The target is a carrier domain-containing protein from Pseudomonadota.

Target sequence (residues unprefixed): MELAEITKTVISLARKVDEKNITLTPESALVADLGLESVQIIEFLCEVEDHFDIVIGEDSLADVVTVSDLAELVYHLSREKKL

Starting antibody Fv (heavy chain H: and light chain L:, each numbered sequentially): VH: EVQLLESGGGLVQPGGSLRLSCAASGFTISKNDMAWVRQAPGKGLEWVSLLFKSIKIAYYADSVKGRFTISRDNSKNTLFLQMNRLRVEDTAVYFCVRSSEYSVFNFALWGRGTLVTVSS VL: DIQMTQSPSTLSASVGDRVTMTCRASQTIDDYLAWYQQKPGKAPKLLIYQASTLESGIPSRFSGSGSGTEFTLTISSLQPDDVATYYCQQYYDFGTFGLGTKVEIK

Modelled complex:
């Protein structure tokens, strides 16, 4: 479970909800570039939570803009559940 | 050219403090995961602290938790390590490193290092 | 914590020799292993990551192999410039280094 693998998986999950079929990179903005509506954002985050077996709190998302930002949050949350 | 340059090392008594600086050139420090790795004289390498580029989380080795603080100043393109309550065991060369995009603990770019000596 | 054991501690060989050193992890780390070279008075330099992938600019006489718990670094033909200490590092769970193998020329 390293950052590069998480990044690829996040991109893969984003494509499930991305109807615009835009080329996604680690630098892609989750909202601005993917153009996701509120329902799609919730659906995407649920897919991420289910895949990685984590819980993403609303306040954890405050600084998350890009795919890369989300991948770092996933990396950290995956380690946090190991108490 | 892409490089990291550490400074601020020196001689300090046990219980003292030092602040290390790492000036980055040729790249933007805020777009990279950054870390400090140390090497005691004649010994191996030990990661000390890691700062994520995006999330407001820092990691610390157990040996330094509560005593060391990693931070950065994006306007100066500089990484810092504040070291408090220094112990003799903290004596080492401290390297500033940039992580690769493959893993936060895969250290692709290293500075020259700065020596910290903690001695009475 | 994942412990990394390197052997031998010191290795002496002649120029042109094939040199092999090992690194053992206390638990499986898949292929999340890196090798670093450190010459006296210098910073470490990344040689190999992901157990066997050669970093850009590193001579092809360096190679790595292994997965799980046992890993090797091989120098196919030792050169004078290869006198250094070699460290392995796991990055499966945080980033633990081995104690190093010092390579010398006889």
């Amino acid at each position: 479970m390293e950052l590069a693998e998480i990044t690829k998986t996040v991109i893969s999950l984003a494509r499930k909800v991305d109807e615009k079929n835009i080329t996604l990179t680690p630098e892609s903005a989750l909202v601005a570039d993917l153009g996701l509506e509120s329902v799609q954002i919730i659906e995407f985050l649920c897919e991420v939570e289910d895949h990685f077996d984590i819980v993403i709190g609303e306040d954890s998302l405050a600084d998350v803009v890009t795919v890369s930002d989300l991948a770092e949050l996933v990396y950290h949350l995956s380690r946090e559940k190991k108490l | 050219e892409v490089q990291l340059l550490e400074s601020g090392g020196g001689l300090v008594q046990p219980g003292g403090s030092l602040r290390l600086s790492c000036a980055a050139s040729g790249f933007t420090i805020s777009k990279n995961d950054m870390a400090w790795v140390r090497q005691a004289p004649g010994k191996g390498l030990e990661w000390v602290s890691l700062l994520f580029k995006s999330i407001k989380i820092a990691y610390y080795a157990d040996s330094v938790k509560g005593r060391f603080t990693i931070s950065r100043d994006n306007s100066k393109n500089t990484l810092f390590l504040q070291m408090n309550r220094l112990r003799v065991e903290d004596t080492a060369v401290y390297f500033c490193v940039r992580s690769s995009e493959y893993s936060v603990f895969n250290f692709a770019l290293w500075g020259r290092g700065t020596l910290v000596t903690v001695s009475s | 914590d994942i412990q990394m054991t390197q052997s031998p501690s010191t290795l002496s060989a002649s120029v042109g020799d094939r040199v092999t050193m090992t690194c053992r992890a206390s638990q499986t780390i898949d292929d999340y292993l890196a090798w670093y070279q450190q010459k006296p008075g210098k910073a470490p330099k990344l040689l190999i990551y992901q157990a066997s992938t050669l970093e850009s600019g590193i001579p092809s006489r360096f190679s790595g192999s292994g997965s799980g718990t046992e890993f090797t670094l091989t120098i196919s033909s030792l050169q004078p410039d290869d006198v250094a200490t070699y460290y392995c590092q796991q990055y499966y769970d945080f980033g633990t280094f081995g104690l190093g193998t010092k390579v010398e020329i006889k």

All structures and outcomes here are computed predictions, with no affinity measurements behind them.

## Trial 1

H:F105Y/L:D93W/L:F94V ranks far worse than the starting design, which serves as the initial reference. Originally H:Phe105 grazes target Tyr75, L:Asp93 lies near Arg79 and Lys82, and L:Phe94 brushes Arg79. The variant cannot be placed reliably on the target, and these faint contacts do not explain why.

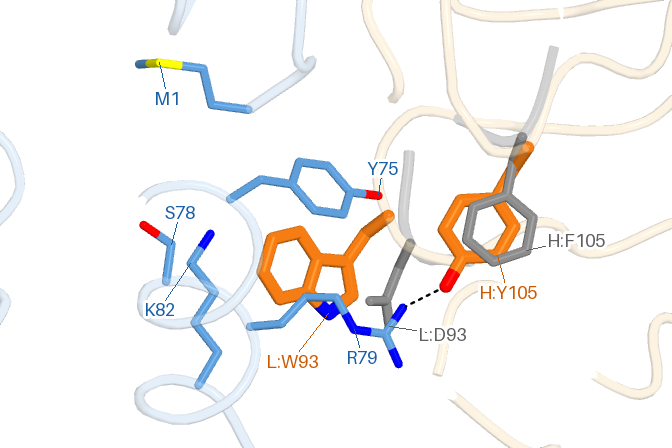
L:D93W and H:F105Y are shown with old side chains in gray, new ones in orange and target residues, including Tyr75, Arg79 and Lys82, in blue. These views use one predicted model apiece and draw its polar contacts as dashes; the discussion ignores those that don't recur across predictions.

## Trial 2

H:F52T/H:K53Y greatly underperforms the reference in silico. H:Phe52 originally rests against Glu72 and Tyr75, while H:Lys53 hydrogen-bonds to Ser68 and forms a salt bridge with Glu72. No dependable binding mode emerges, perhaps because the swaps remove both packing surface and a positive charge facing an acidic helix.

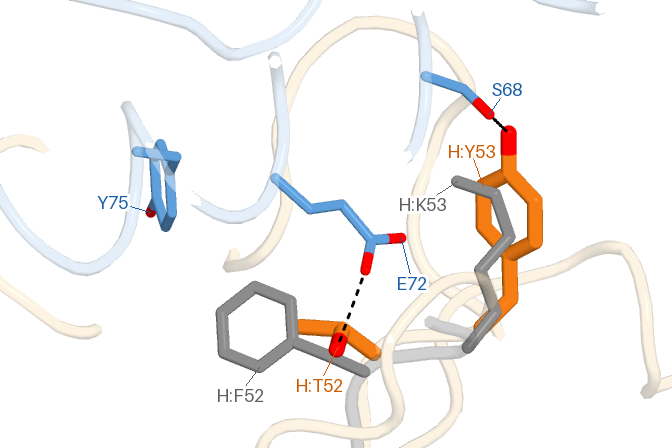
H:K53Y and H:F52T appear beside target Ser68, Glu72 and Tyr75.

## Trial 3

With H:V104S/H:F105I/L:Y91R, the design ranks worse. In the reference, H:Val104 packs against Tyr75, H:Phe105 grazes it, and L:Tyr91 lies against Glu2. None of the replacements keeps a steady contact. The binder shifts, gaining contacts such as an H:Lys53 salt bridge to Asp69 but losing others, including the backbone hydrogen bond between H:Tyr102 and Ala4. Reduced nonpolar contact at Tyr75 may contribute.

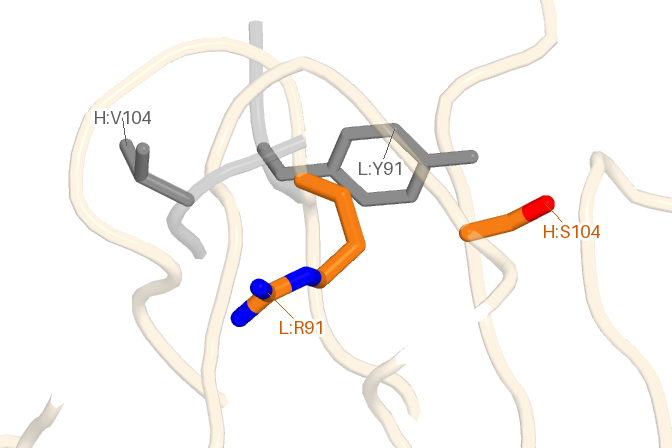
H:V104S and L:Y91R are shown with the old binder overlaid on the new pose and no target residue near enough to draw.

## Trial 4

H:D33F/H:F52M/H:I57V outperforms the reference in silico and replaces it. H:Asp33, in CDR-H1, sits close to the like-charged Glu72, whereas H:Phe33 packs against both Glu72 and Leu3. H:Met52 keeps the Glu72 contact but not the one with Tyr75, and H:Val57 still meets His76.

H:Lys53 and H:Ile55 gain backbone hydrogen bonds to Glu72 and H:Val104 reaches Leu3, although H:Lys53 loses its salt bridge. Exchanging repulsion for packing is a plausible benefit, but no swap is tested alone.

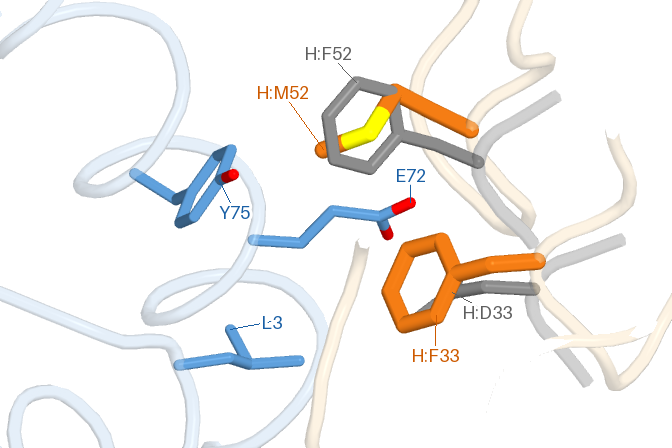
H:F52M and H:D33F are drawn with target Leu3, Glu72 and Tyr75.

## Trial 5

H:S54F/L:Y32F/L:D93K ranks far worse than the new reference. H:Phe54 spreads over Asp63, Val64, Asp69 and Glu72 but cannot make serine's side-chain hydrogen bonds to Asp69 and Glu72. L:Phe32 meets Glu2 as tyrosine does. L:Lys93 replaces a salt bridge to Lys82 with a glancing approach to the like-charged Arg79. The lost polar pairings probably outweigh the added packing.

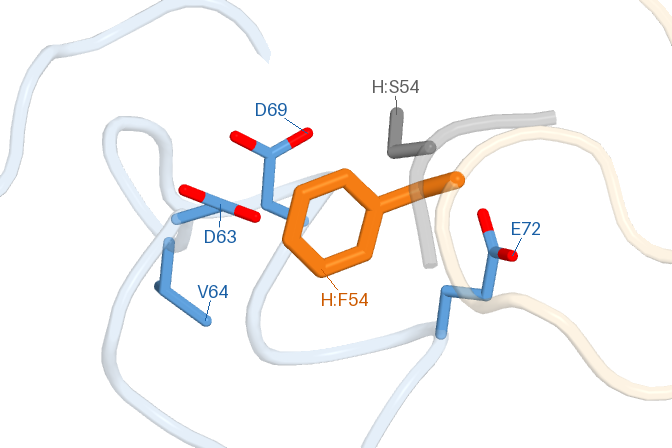
H:S54F appears among target Asp63, Val64, Asp69 and Glu72.

## Trial 6

The pair H:S103T/L:F94D ranks better and is carried forward. H:Thr103 lies against Glu2 just as serine does. L:Phe94 has no steady partner, while L:Asp94 brings a complementary charge just within reach of Arg79. Elsewhere, H:Lys53 recovers its Glu72 salt bridge, H:Tyr59 meets Arg79 and H:Tyr102 meets Pro26, while L:Tyr92 loses a backbone hydrogen bond to Arg79. The benefit may therefore be partly indirect.

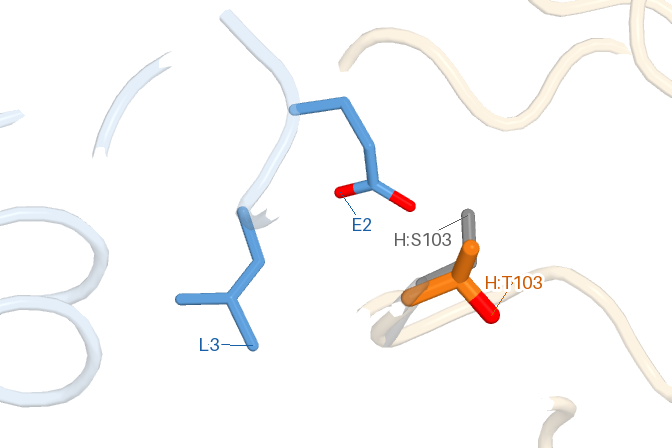
H:S103T is shown next to target Glu2 and Leu3.

## Trial 7

H:F33L/H:K53E/H:V104Y underperforms in silico by a wide margin, and its position on the target is uncertain. In the reference, H:Phe33 and H:Val104 share Leu3, and H:Lys53 pairs with Glu72. Glutamate would be expected to repel Glu72, and tyrosine may be too large for valine's place between Leu3 and Tyr75.

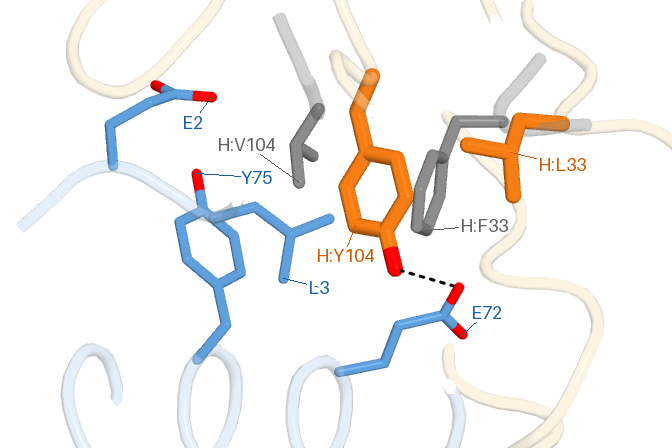
H:V104Y and H:F33L are drawn with target Glu2, Leu3, Glu72 and Tyr75.

## Trial 8

After H:V104I/H:F105L/L:Y91H, the design ranks far worse. H:Ile104 still covers Leu3 and Tyr75 but lacks valine's backbone hydrogen bond to Glu2. H:Leu105 gives up packing against Arg79 and only skims Tyr75. L:His91 trades packing against Glu2 for a hydrogen bond, and H:Tyr102 loses one to Glu27. CDR-H3 appears to need a particular shape as well as hydrophobicity.

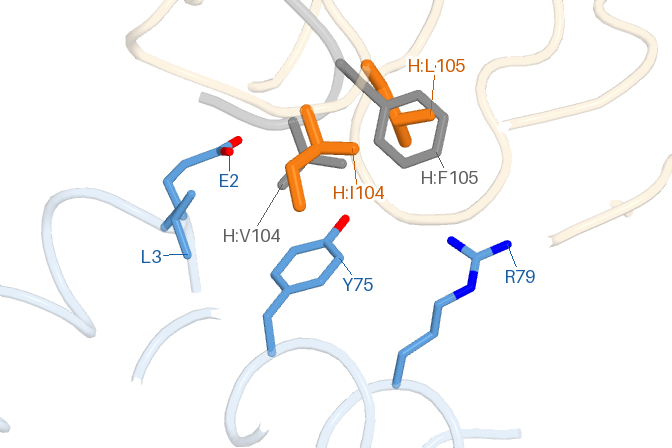
H:V104I and H:F105L appear with target Glu2, Leu3, Tyr75 and Arg79.

## Trial 9

H:S100A/L:Y92D/L:G95A ranks better and becomes the reference. Positions H:100 and L:95 make no steady target contact before or after. L:Tyr92 lightly touches Met1 and Glu2, and L:Asp92 lightly touches Met1 and Lys82. Nearby, L:Asp94 now forms a salt bridge with Arg79, while L:Asp93 loses its backbone hydrogen bond to that residue. A more acidic CDR-L3 plausibly suits this basic patch, though the alanines could also affect loop shape.

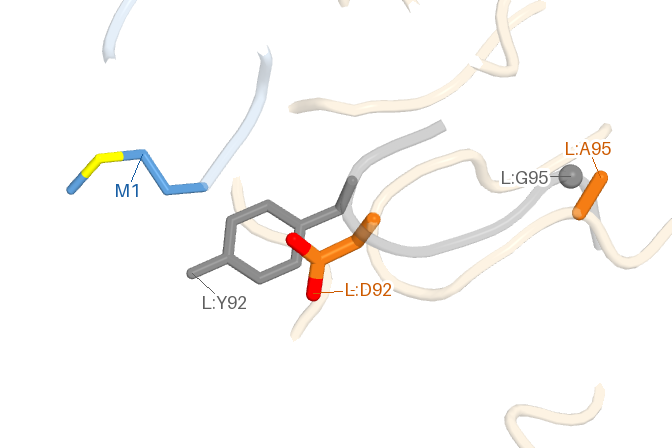
L:Y92D and L:G95A are shown with target Met1.

## Trial 10

In silico, H:S54Y/H:I55Y/L:D92W greatly underperforms. Like phenylalanine, H:Tyr54 broadens packing at the expense of side-chain hydrogen bonds to Asp69 and Glu72. H:Tyr55 loses isoleucine's His76 contact and backbone bond to Glu72, and L:Trp92 settles against Met1. H:Lys53 also loses its Ser68 hydrogen bond and Glu72 salt bridge, suggesting that large rings disturb the polar network of CDR-H2.

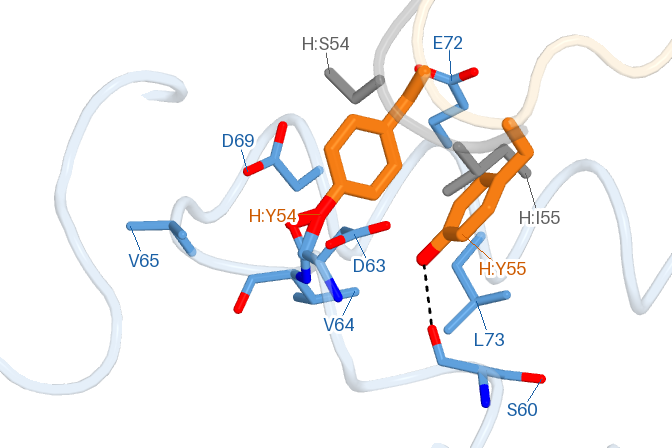
H:S54Y and H:I55Y are drawn with target residues including Asp63, Asp69, Glu72 and Leu73.

## Trial 11

H:Y59H/L:D93N ranks far worse. H:His59 retains packing against His76 and Arg79, but its hydrogen bond goes to Arg79, whereas tyrosine's goes to His76. Position L:93 stays peripheral, now near Arg79 instead of Lys82. H:Lys53 loses its Ser68 bond and Glu72 salt bridge, and H:Ser54 its packing against Asp69, so the effect seems to spread along CDR-H2.

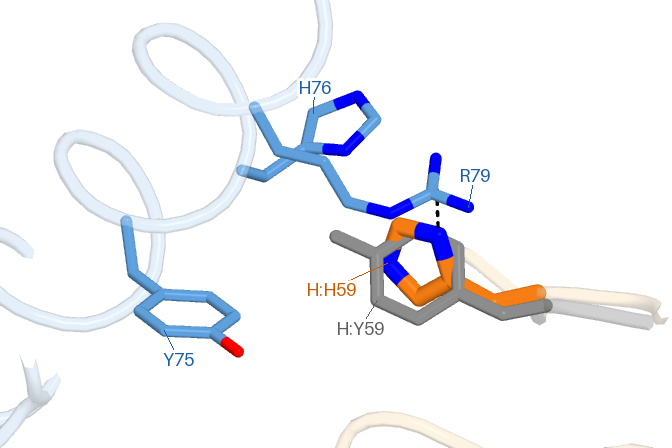
H:Y59H appears beside target Tyr75, His76 and Arg79.

## Trial 12

The H:Y59D/H:F105V variant underperforms heavily in silico. H:Asp59 hydrogen-bonds to His76 and forms a salt bridge with Arg79, but no longer packs against either. H:Val105 only grazes Tyr75, against which phenylalanine packs. Despite new contacts with Asp63, H:Lys53 and H:Ser54 suffer the same losses as in trial 11. An added charge pair apparently cannot compensate for the missing aromatic rings.

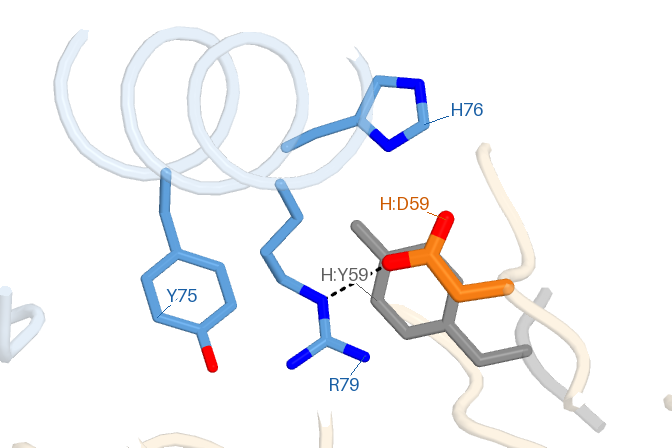
H:Y59D is shown with target Tyr75, His76 and Arg79.

## Trial 13

With H:T103K/H:V104T/L:D93N, the design ranks far worse. H:Lys103 adds a Glu2 salt bridge and packing against Ala4, while H:Tyr102 loses its own Ala4 packing. H:Thr104 keeps valine's packing and hydrogen-bonds to Tyr75, but lacks the backbone bond to Glu2. L:Asn93 removes a negative charge near Lys82. The new polar contacts may come at the cost of CDR-H3's fit.

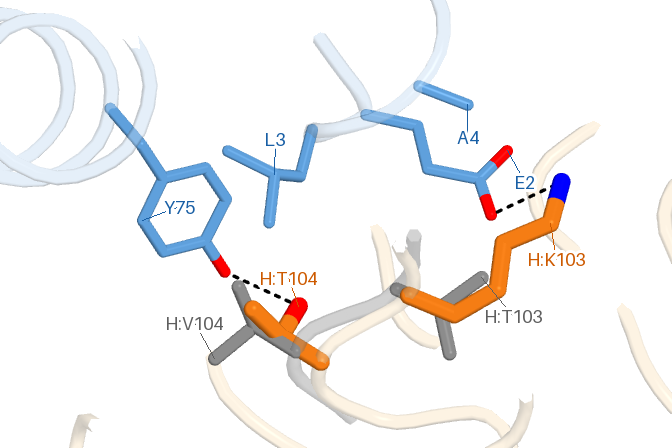
H:V104T and H:T103K are drawn with target Glu2, Leu3, Ala4 and Tyr75.

## Trial 14

H:F33H/H:Y59L/H:F105R markedly underperforms the reference in silico. H:His33 preserves the contacts with Leu3 and Glu72, but H:Leu59 merely brushes His76, losing tyrosine's hydrogen bond and packing. H:Arg105 leaves Tyr75 and places a positive charge near Arg79, and H:Thr103 loses its Glu2 contact. Both repulsion and reduced packing are likely contributors.

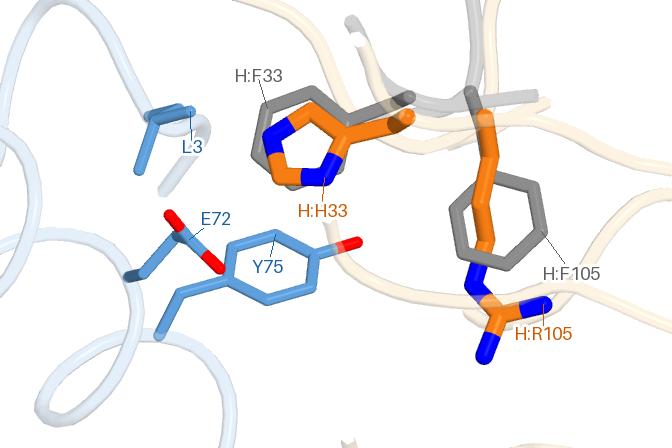
H:F33H and H:F105R appear with target Leu3, Glu72 and Tyr75.

## Trial 15

H:K56P/H:V104P ranks worse. H:Pro56 packs against Asp63, which lysine scarcely reaches. H:Pro104 keeps the Leu3 and Tyr75 contacts but loses the backbone bond to Glu2, consistent with proline's lack of an amide hydrogen. Packing also lapses between H:Ile55 and Leu73, H:Tyr59 and His76, and L:Tyr91 and Glu2, possibly because the prolines constrain their loops.

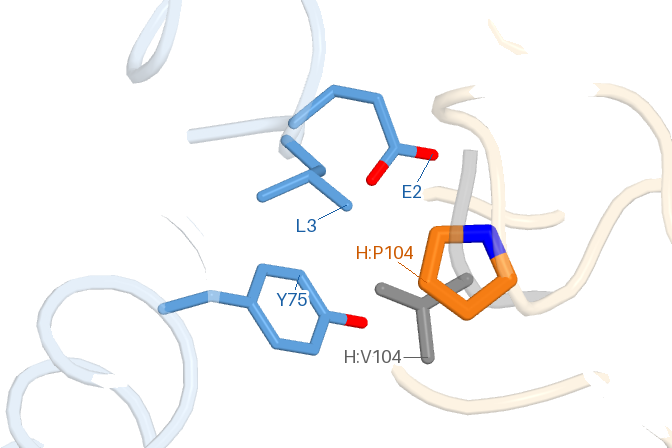
H:V104P is shown beside target Glu2, Leu3 and Tyr75.

## Resulting design and target preferences

The best design is that of trial 9, which ranks far better than the start and carries H:D33F/H:F52M/H:I57V/H:S100A/H:S103T/L:Y92D/L:F94D/L:G95A.

Final sequence: VH: EVQLLESGGGLVQPGGSLRLSCAASGFTISKNFMAWVRQAPGKGLEWVSLLMKSIKVAYYADSVKGRFTISRDNSKNTLFLQMNRLRVEDTAVYFCVRSAEYTVFNFALWGRGTLVTVSS VL: DIQMTQSPSTLSASVGDRVTMTCRASQTIDDYLAWYQQKPGKAPKLLIYQASTLESGIPSRFSGSGSGTEFTLTISSLQPDDVATYYCQQYDDDATFGLGTKVEIK

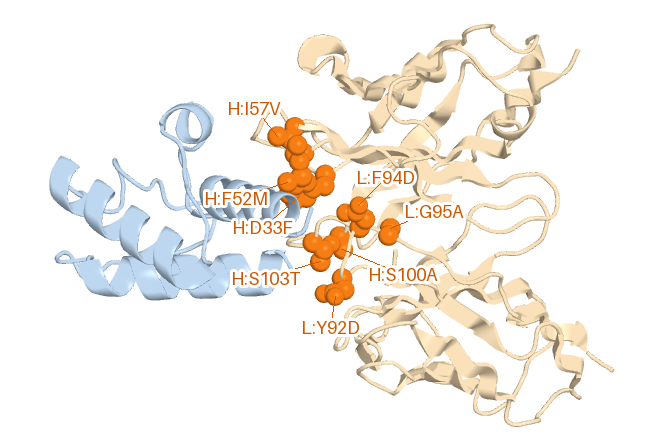
The final complex is shown with the target in pale blue, the binder in pale orange and side chains that differ from the start as orange spheres.

In this confidently predicted interface, CDR-H2 follows the target helix from Ser68 to Arg79. The predictions favor positively charged H:Lys53 and small, polar H:Ser54 opposite Ser68, Asp69 and Glu72. Further along, they favor aliphatic H:Ile55 and H:Val57 around Leu73 and His76, and H:Tyr59 for both packing and hydrogen bonding. Beside Glu72, they prefer the combination containing nonpolar H:Phe33 and H:Met52 to one with an acid at H:33.

CDR-H3 links the target's N-terminus to Tyr75. The favored arrangement has backbone bonds from H:Tyr102 to Ala4 and from H:Val104 to Glu2, with that compact valine against Leu3 and Tyr75 and H:Phe105 alongside. On the light chain, the predictions favor L:Tyr32 and L:Tyr91 against Glu2, and acidic residues at L:92 to L:94 facing Arg79 and Lys82.

They disfavor like charges near Glu72 or Arg79, aromatic rings at H:54, and every tested replacement of H:Lys53, H:Tyr59, H:Val104 or H:Phe105, even when a new salt bridge or hydrogen bond appears. Because all swaps come in combination, these preferences for individual positions remain inferences.